# Designing a minibinder against an Azospirillum DUF2190 family protein

The target is a DUF2190 family protein from Azospirillum.

Target sequence: MKGLLLATDDMGRCLDVIGVSDSRHTLVMAPGQGKTLPVPAGATMMLVNATANVWVQYDGPAAVPVVDDLGGGAPELNPGPRFIKGIAAIGISAAQACEVGVTFYRGGSL

Starting binder sequence: SMSLEALIDALDSGKISLQEFARELRRMQRAYKRTGEKPSEEQLERALKKAEDYLKRNGGDVLIRSNVNFYIEFIKMLLAS

In silico complex, binder last:
Amino acid sequence: MKGLLLATDDMGRCLDVIGVSDSRHTLVMAPGQGKTLPVPAGATMMLVNATANVWVQYDGPAAVPVVDDLGGGAPELNPGPRFIKGIAAIGISAAQACEVGVTFYRGGSL
Amino acid sequence: SMSLEALIDALDSGKISLQEFARELRRMQRAYKRTGEKPSEEQLERALKKAEDYLKRNGGDVLIRSNVNFYIEFIKMLLAS
């Protein structure tokens, strides 16, 4: 698993990029399928990319929404990069068949 | 408060809609995250079997499949905790 460090230029200035991590995982989703992925030990950041819309839940399973959910903690649609320190599992669900890539990094603060 | 077994029974009997099932299930998920209180293993196994049987009969609809699979995965998570 790659340590989460920003790339730097020859002057040591941070660039707006992160490195490649070997902690890369692929999920193949059937329509309406849900999967739960354990967070690898030491992981603190996650990237999720998919070929269709996905709903992501933290420390629990996710479902495709069918009703308003205004109580807080609803699954997140197509999340950007997330610090996930203290999260043990990622729930993923999709309405359409798709392929999902999940990448983990270690280190970092927040 | 409604049990997980009562919830799947109500869905299967048509007494509640999929929307009502999903709303209550999210409420239960939030309550579990707050309290950590869960049904007995025996109660969870009964609910699991009912949901799996329901899914075999009704799992052709993608929204039913997603939300009943969520119910099943939630029970599995509780059994593992």

All structures here are predicted, and each verdict on whether a mutation strengthens, weakens or maintains binding comes from computation rather than measurement.

## 1. R30T

R30T is strongly disfavored by the calculation. In helix 2 of the binder, R30 forms a salt bridge with the target's D69 and lies against G71 in the same loop. Threonine is short and uncharged and makes no lasting contact, and the binder's Q29 also loses its hydrogen bond to the backbone of target P61. Either loss may contribute. The starting sequence remains the working design.

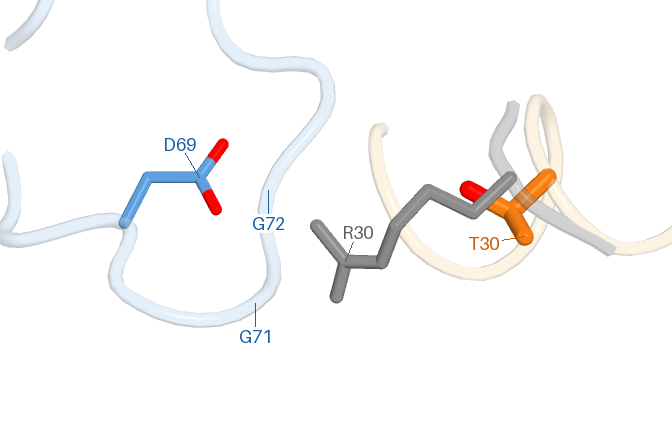
R30T near target D69, G71 and G72, with the old side chain in gray, the new one in orange and target residues in blue. Dashes in these pictures mark polar contacts in a single prediction; only those that persist from model to model count as bonds in the text.

## 2. N69S/Y71E/E73D

The calculation favors N69S/Y71E/E73D, all in binder helix 4. N69 only grazes the target's G32, and neither its serine replacement nor either residue at binder position 71 holds a contact. The binder's D73 rests against target P61, as the longer glutamate does. These contacts do not explain the gain, and no single mutation can take the credit. This variant becomes the working design.

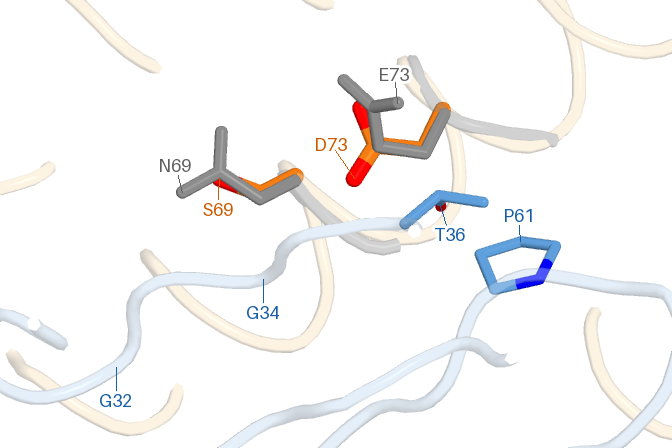
E73D and N69S with target G32, G34, T36 and P61.

## 3. M77W

M77W is favored by the calculation. Near the end of binder helix 4, methionine only brushes the target's D59, G60 and P61. Tryptophan settles against this loop and also reaches target strand residues T36 and A89. Its broad, rigid ring probably buries surface that a slender methionine leaves exposed. W77 joins the preceding three mutations in the working design.

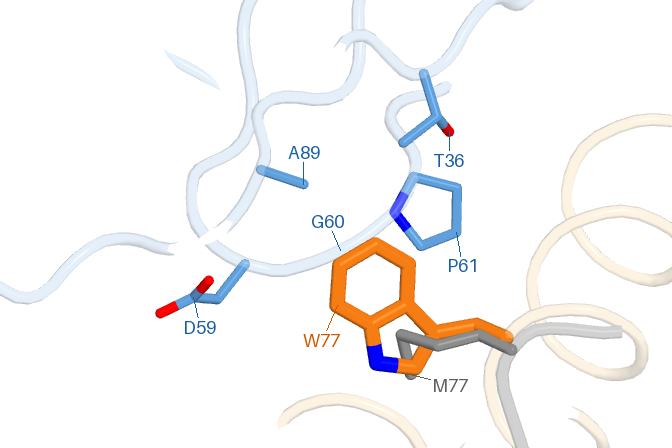
M77W with target T36, D59, G60, P61 and A89.

## 4. Q29W/R30H/D73I

Q29W/R30H/D73I is strongly disfavored. The binder's W29 covers target Q57, G60 and P61 but gives up glutamine's backbone hydrogen bond. H30 touches target G73 and lacks the salt bridge, while I73 adds target G34 to its P61 contact.

The binder's K33 and R65 gain contacts, but Q19 leaves target V67, and R26 loses its hold on the backbone of target G72 and the ring of P75. The added surface contact apparently cannot offset these losses, and the working design is unchanged.

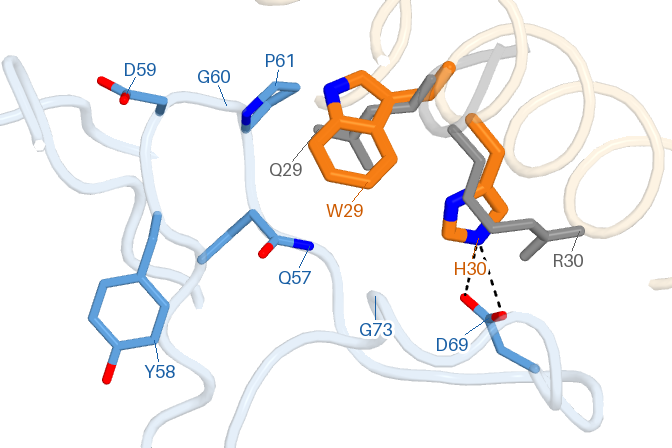
Q29W and R30H with target Q57 through P61, D69 and G73.

## 5. L18V/Q19L/S66M

The calculation strongly disfavors L18V/Q19L/S66M, and cannot place the variant reliably on the target. In the working design, L18 and Q19 lie against target V66 and V67. The binder's S66 fits against target G32 and V64, hydrogen bonding to the V64 backbone and to S93. Methionine has no hydroxyl and needs more room, making it a plausible cause, although the other two mutations may matter as well.

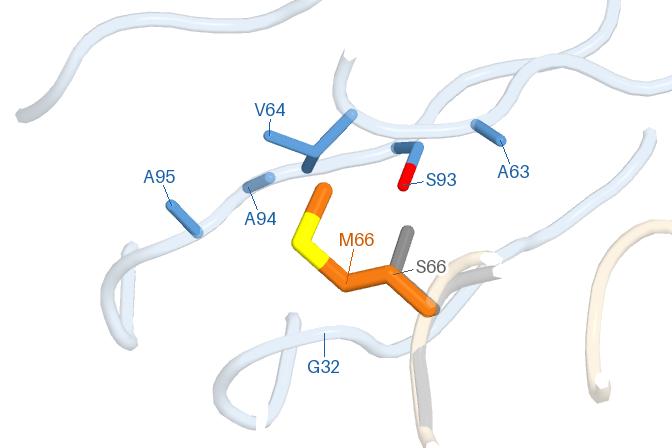
S66M, overlaid on the working design's pose, with target G32, A63, V64, S93, A94 and A95.

## 6. W77Y

W77Y is strongly disfavored. Tyrosine stays against the target's D59, G60 and P61 and adds a hydrogen bond to the D59 backbone, but it no longer reaches T36 or A89. The binder's R26 also fits less closely against target D69. Together with the methionine comparison, this suggests that position 77 needs a ring broad enough to span both the loop and the strands. Tryptophan stays.

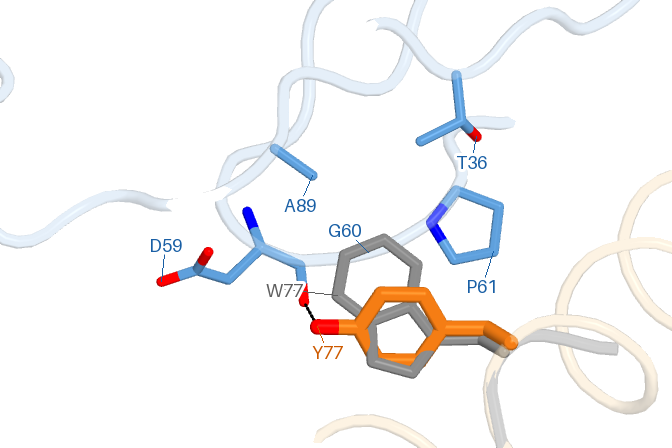
W77Y with target T36, D59, G60, P61 and A89.

## 7. L18F/R26S/F74Y

With L18F/R26S/F74Y, the calculation comes out strongly against the variant and finds no dependable bound arrangement. The binder's R26 normally forms a salt bridge with target D69, lies against D69 and P75, and hydrogen bonds to the backbone of G72 and G73. Serine has neither the reach nor the charge for this role. The other mutations enlarge side chains facing target V66 and P61, so the effect cannot be assigned to R26S alone.

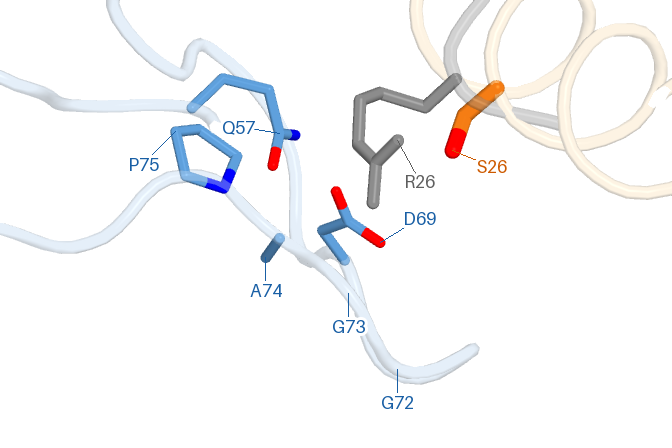
R26S, overlaid on the working design's pose, with target Q57, D69 and G72 through P75.

## 8. F70K

F70K on its own is strongly disfavored, leaving the binder's placement uncertain. F70 projects from helix 4 onto the target's P61, A62 and A63. A proline ring and two methyl groups make a nonpolar surface well suited to phenylalanine. Lysine probably does poorly because it removes the flat ring and brings a charge to a patch with no acidic side chain to balance it.

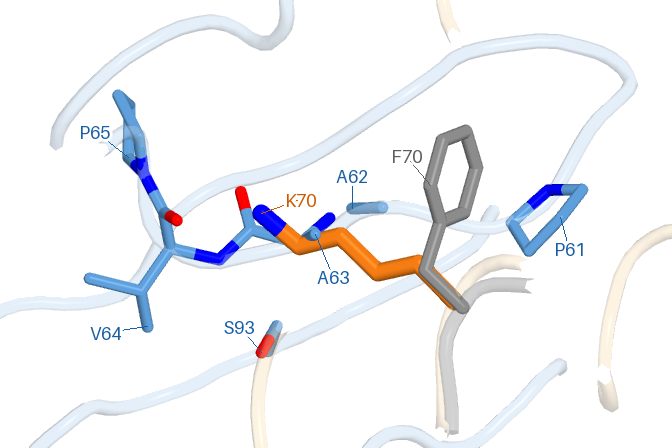
F70K, overlaid on the working design's pose, with target P61 through P65 and S93.

## 9. Q19R/R30K/F74L

The calculation strongly disfavors Q19R/R30K/F74L. R19 trades contact with target V67 for a hydrogen bond to the V66 backbone. K30 keeps the salt bridge to target D69 and bonds to the G72 backbone, while L74 meets target P61 more fully than phenylalanine does.

However, the binder's L18 leaves target V66, and R26 loses its close fit against D69 and its bond to G72. Reasonable new contacts may thus come at the expense of established ones.

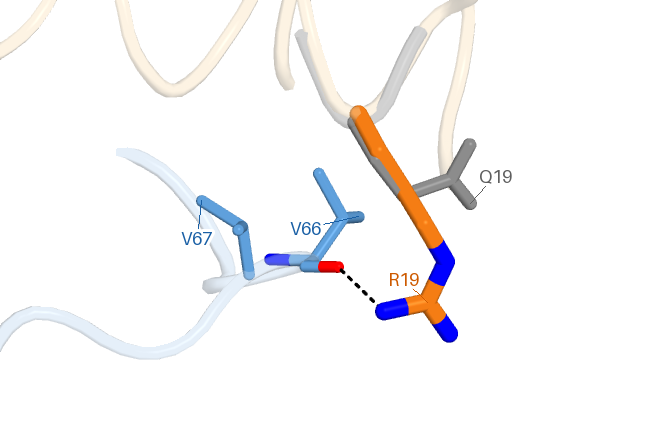
Q19R with target V66 and V67.

## 10. F74T

F74T is strongly disfavored, although both side chains only skim the target's P61. The one contact lost is the hydrogen bond from the binder's Q29 to the P61 backbone. Direct contacts say little about so large an effect. Phenylalanine may help support the binder's own helices, a job less suited to a small, polar, beta-branched residue.

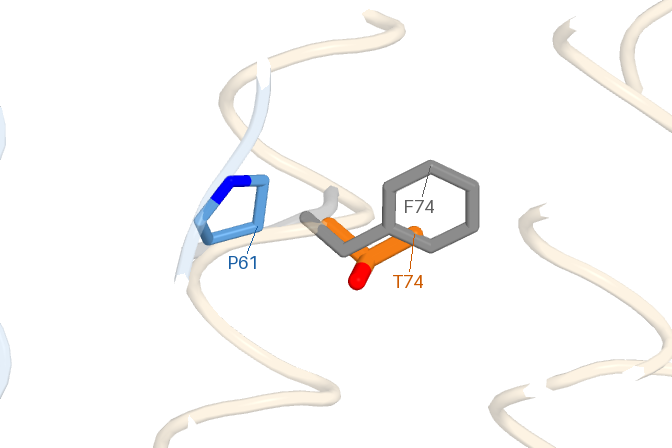
F74T with target P61.

## 11. L18Q

The calculation also weighs heavily against L18Q. Leucine in binder helix 2 makes a hydrophobic contact with target V66, which polar glutamine does not maintain. The binder's R26 loosens against target D69 and P75, and its V62 leaves target A95. A new hydrogen bond from K33 to target Q57 and closer contact between F74 and target P61 do not compensate. L18 may therefore help seat the binder as a whole.

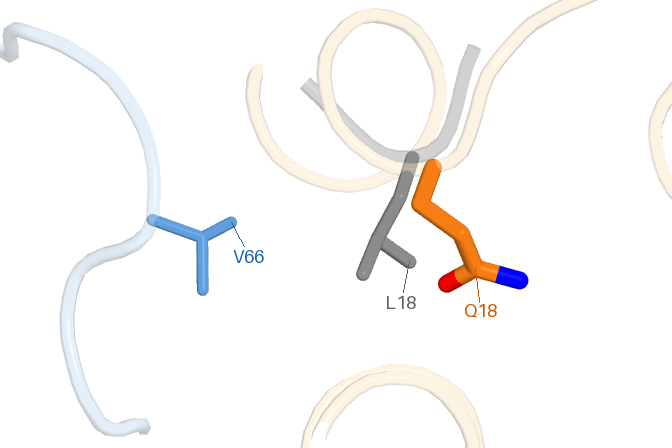
L18Q with target V66.

## 12. R23M

R23M is disfavored, by a clear but smaller margin. The binder's R23 lies against target V67, whereas methionine only just reaches it, and nearby R26 loses its close fit against target D69. Arginine's long aliphatic stem can serve as a nonpolar surface, so a more hydrophobic residue is not automatically a better partner for valine.

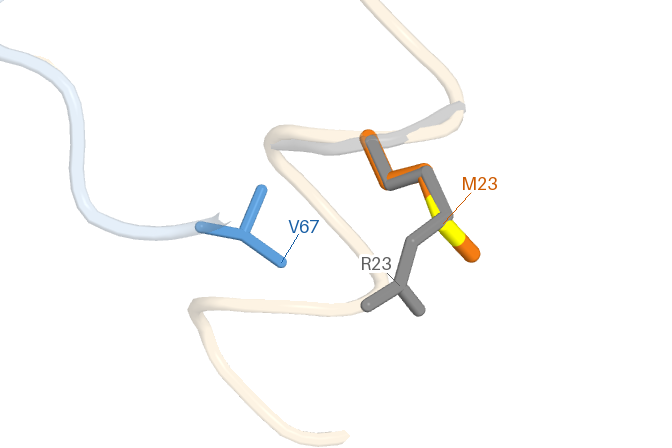
R23M with target V67.

## 13. R30T

R30T, now made in the working design with its four helix 4 mutations, is roughly neutral in the calculation. Threonine again gives up the contacts with target D69 and G71. The binder's R26 loosens against target D69, G72 and P75, while K33 gains contact with target D59.

Unlike in the first variant, the binder's Q29 keeps its hydrogen bond. The revised helix 4 may make the R30 salt bridge less necessary, a reminder that a mutation's effect depends on its background. The working design keeps R30.

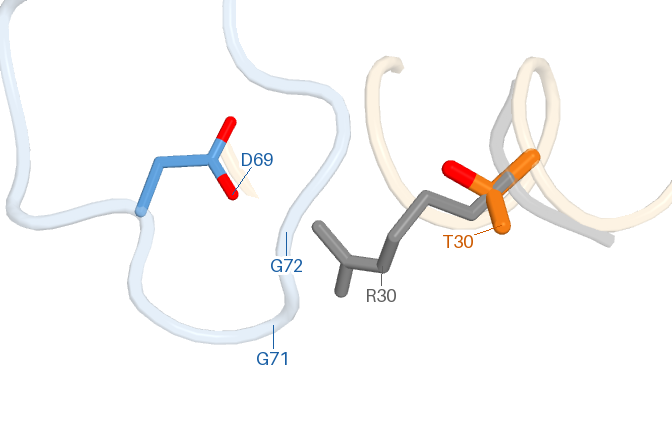
R30T with target D69, G71 and G72.

## 14. V62F

V62F is strongly disfavored. At the beginning of binder helix 4, valine fits against the target's P31 and A95. Phenylalanine keeps these contacts and adds target G32, and the binder's F74 moves closer to target P61. Yet the binder's L63 and S66 lose their fit against target V64, and L18 leaves target V66. The larger ring may act as a wedge, lifting its neighbors away from the valines.

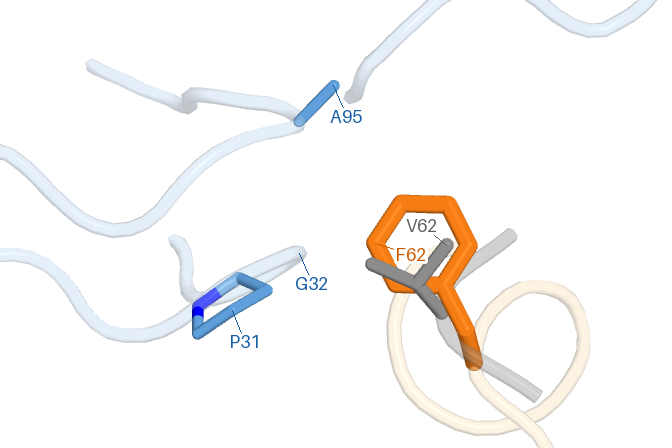
V62F with target P31, G32 and A95.

## 15. R30K/F70K/W77E

The calculation strongly disfavors R30K/F70K/W77E and yields no trustworthy complex. Lysine could preserve the charge at binder position 30, but the other mutations remove both large rings around target P61. E77 would also bring a negative charge near target D59. F70K alone has a similar result, so this variant says little about the other two mutations individually.

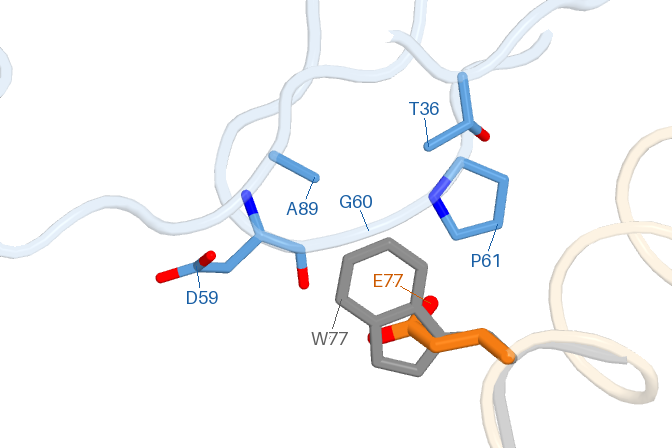
W77E, overlaid on the working design's pose, with target T36, D59, G60, P61 and A89.

## 16. R30Y

R30Y is strongly disfavored. Tyrosine replaces the salt bridge with a hydrogen bond to target D69, lies against D69, G71 and G73, and bonds to the backbone of G73 and A74. The binder's R26 loosens against target D69, G72 and P75.

Threonine causes the same R26 losses and also lacks the salt bridge, yet is neutral in this background. The contacts therefore do not explain the penalty, though fitting a bulky ring into this loop may carry a cost.

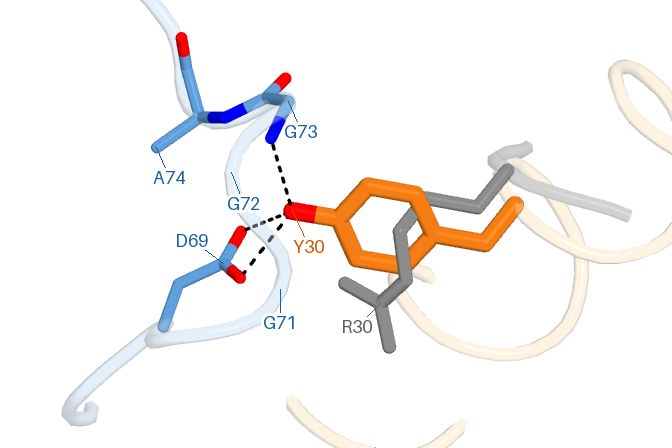
R30Y with target D69 and G71 through A74.

## 17. R26Q/K33Y/D73L

For R26Q/K33Y/D73L, the verdict is strongly unfavorable. Q26 still touches target D69 but lacks arginine's salt bridge, backbone hydrogen bonds and P75 contact. Y33 bonds to the backbone of target D59 instead of Y58, and L73 adds contact with target G34.

The binder's Q19 and S66 gain hydrogen bonds to the target backbone, while Q19, Q29 and R30 lose their respective contacts with target V67, P61 and G71. Losing the R26 network is a likely contributor, though it is not tested alone.

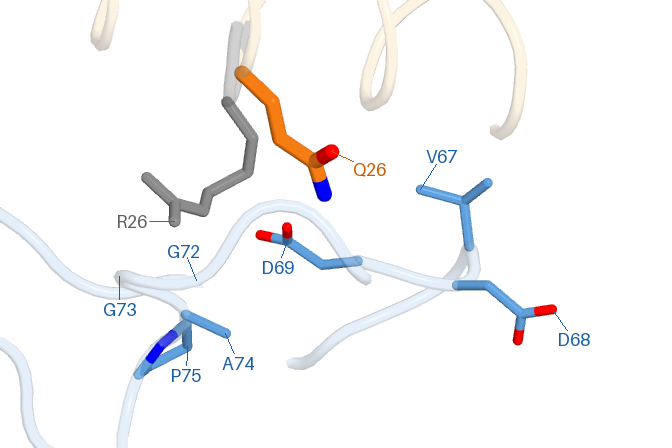
R26Q with target V67, D68, D69 and G72 through P75.

## 18. L18V/R65F/F74D

L18V/R65F/F74D is strongly disfavored, and its position on the target is unresolved. Valine shortens the side chain facing target V66, and phenylalanine cannot reproduce the side-chain hydrogen bonding of R65, which binds the backbone of target P31. Aspartate puts a charge at binder position 74, where threonine is already poorly tolerated. Any of these could contribute.

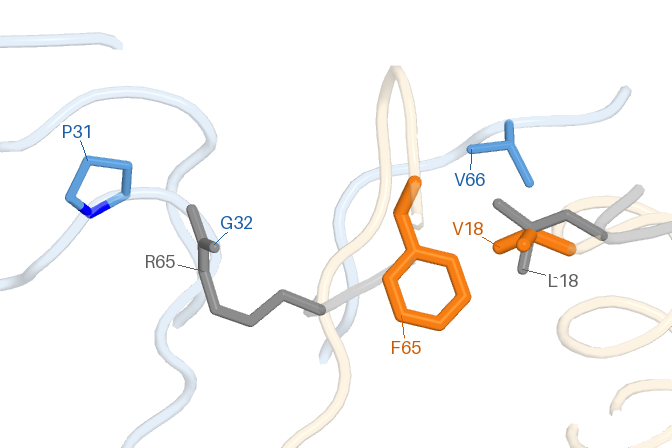
R65F and L18V, overlaid on the working design's pose, with target P31, G32 and V66.

## 19. Q29H/R30L/K33R

The calculation strongly disfavors Q29H/R30L/K33R. H29 only brushes the target's D59 through P61, without glutamine's hydrogen bond, and L30 makes no lasting contact. R33 preserves the bond to the backbone of target Y58. The binder's S66 gains a backbone hydrogen bond with target G32, while R26 leaves target P75. Since R30T is tolerated in this background, the missing Q29 bond is a reasonable suspect, but the mutations are not separated.

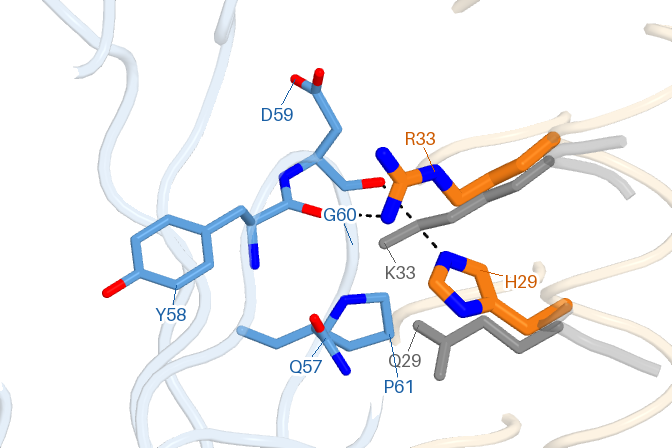
Q29H and K33R with target Q57 through P61.

## What this target wants from a binder

The best design is the one reached in variant 3, carrying N69S/Y71E/E73D/M77W. The calculation strongly favors it over the start and predicts its interface with confidence.

Final binder sequence: SMSLEALIDALDSGKISLQEFARELRRMQRAYKRTGEKPSEEQLERALKKAEDYLKRNGGDVLIRSNVSFEIDFIKWLLAS

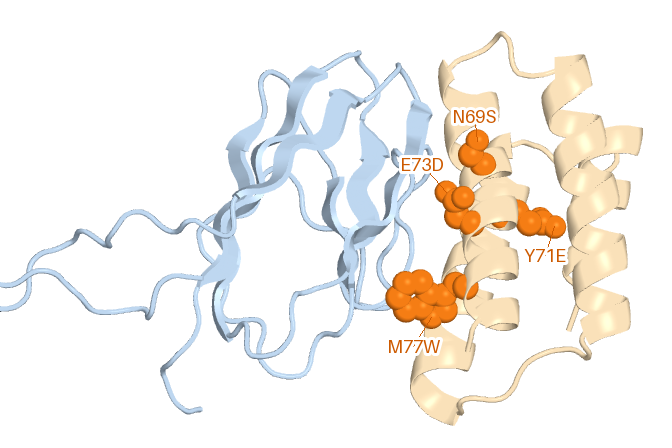
The whole final complex, with the target in pale blue, the binder in pale orange and side chains that differ from the start as orange spheres.

The predictions favor aromatic coverage around the target's P61. On binder helix 4, F70 covers target P61 through A63, and W77 spans from that loop to T36 and A89. The binder's F74 is worth keeping despite its slight contact, while S69, E71 and D73 are supported only as a group.

Around the target's V64, V66 and V67, the predictions favor a close fit: hydrophobic L18 and L63, the long side chains of Q19 and R23, and S66 and N67 to hydrogen bond with the V64 backbone. Nearby, a compact V62 suits target P31 and A95.

Binder helix 2 supplies much of the polar interface. R26 pairs with target D69 and the adjoining glycine backbone, while Q29 and K33 bond to the backbone of target P61 and Y58. The evidence for these three comes from modelled contacts and combined mutations. R30 also pairs with D69, and in the final background it can give way to threonine but not tyrosine.

The predictions argue against a charge at binder position 70, a smaller ring at 77, polar residues at 18 or 74, and bulky rings at 30 or 62. Extra contacts are no guarantee of better predicted binding, especially when they displace those already in place.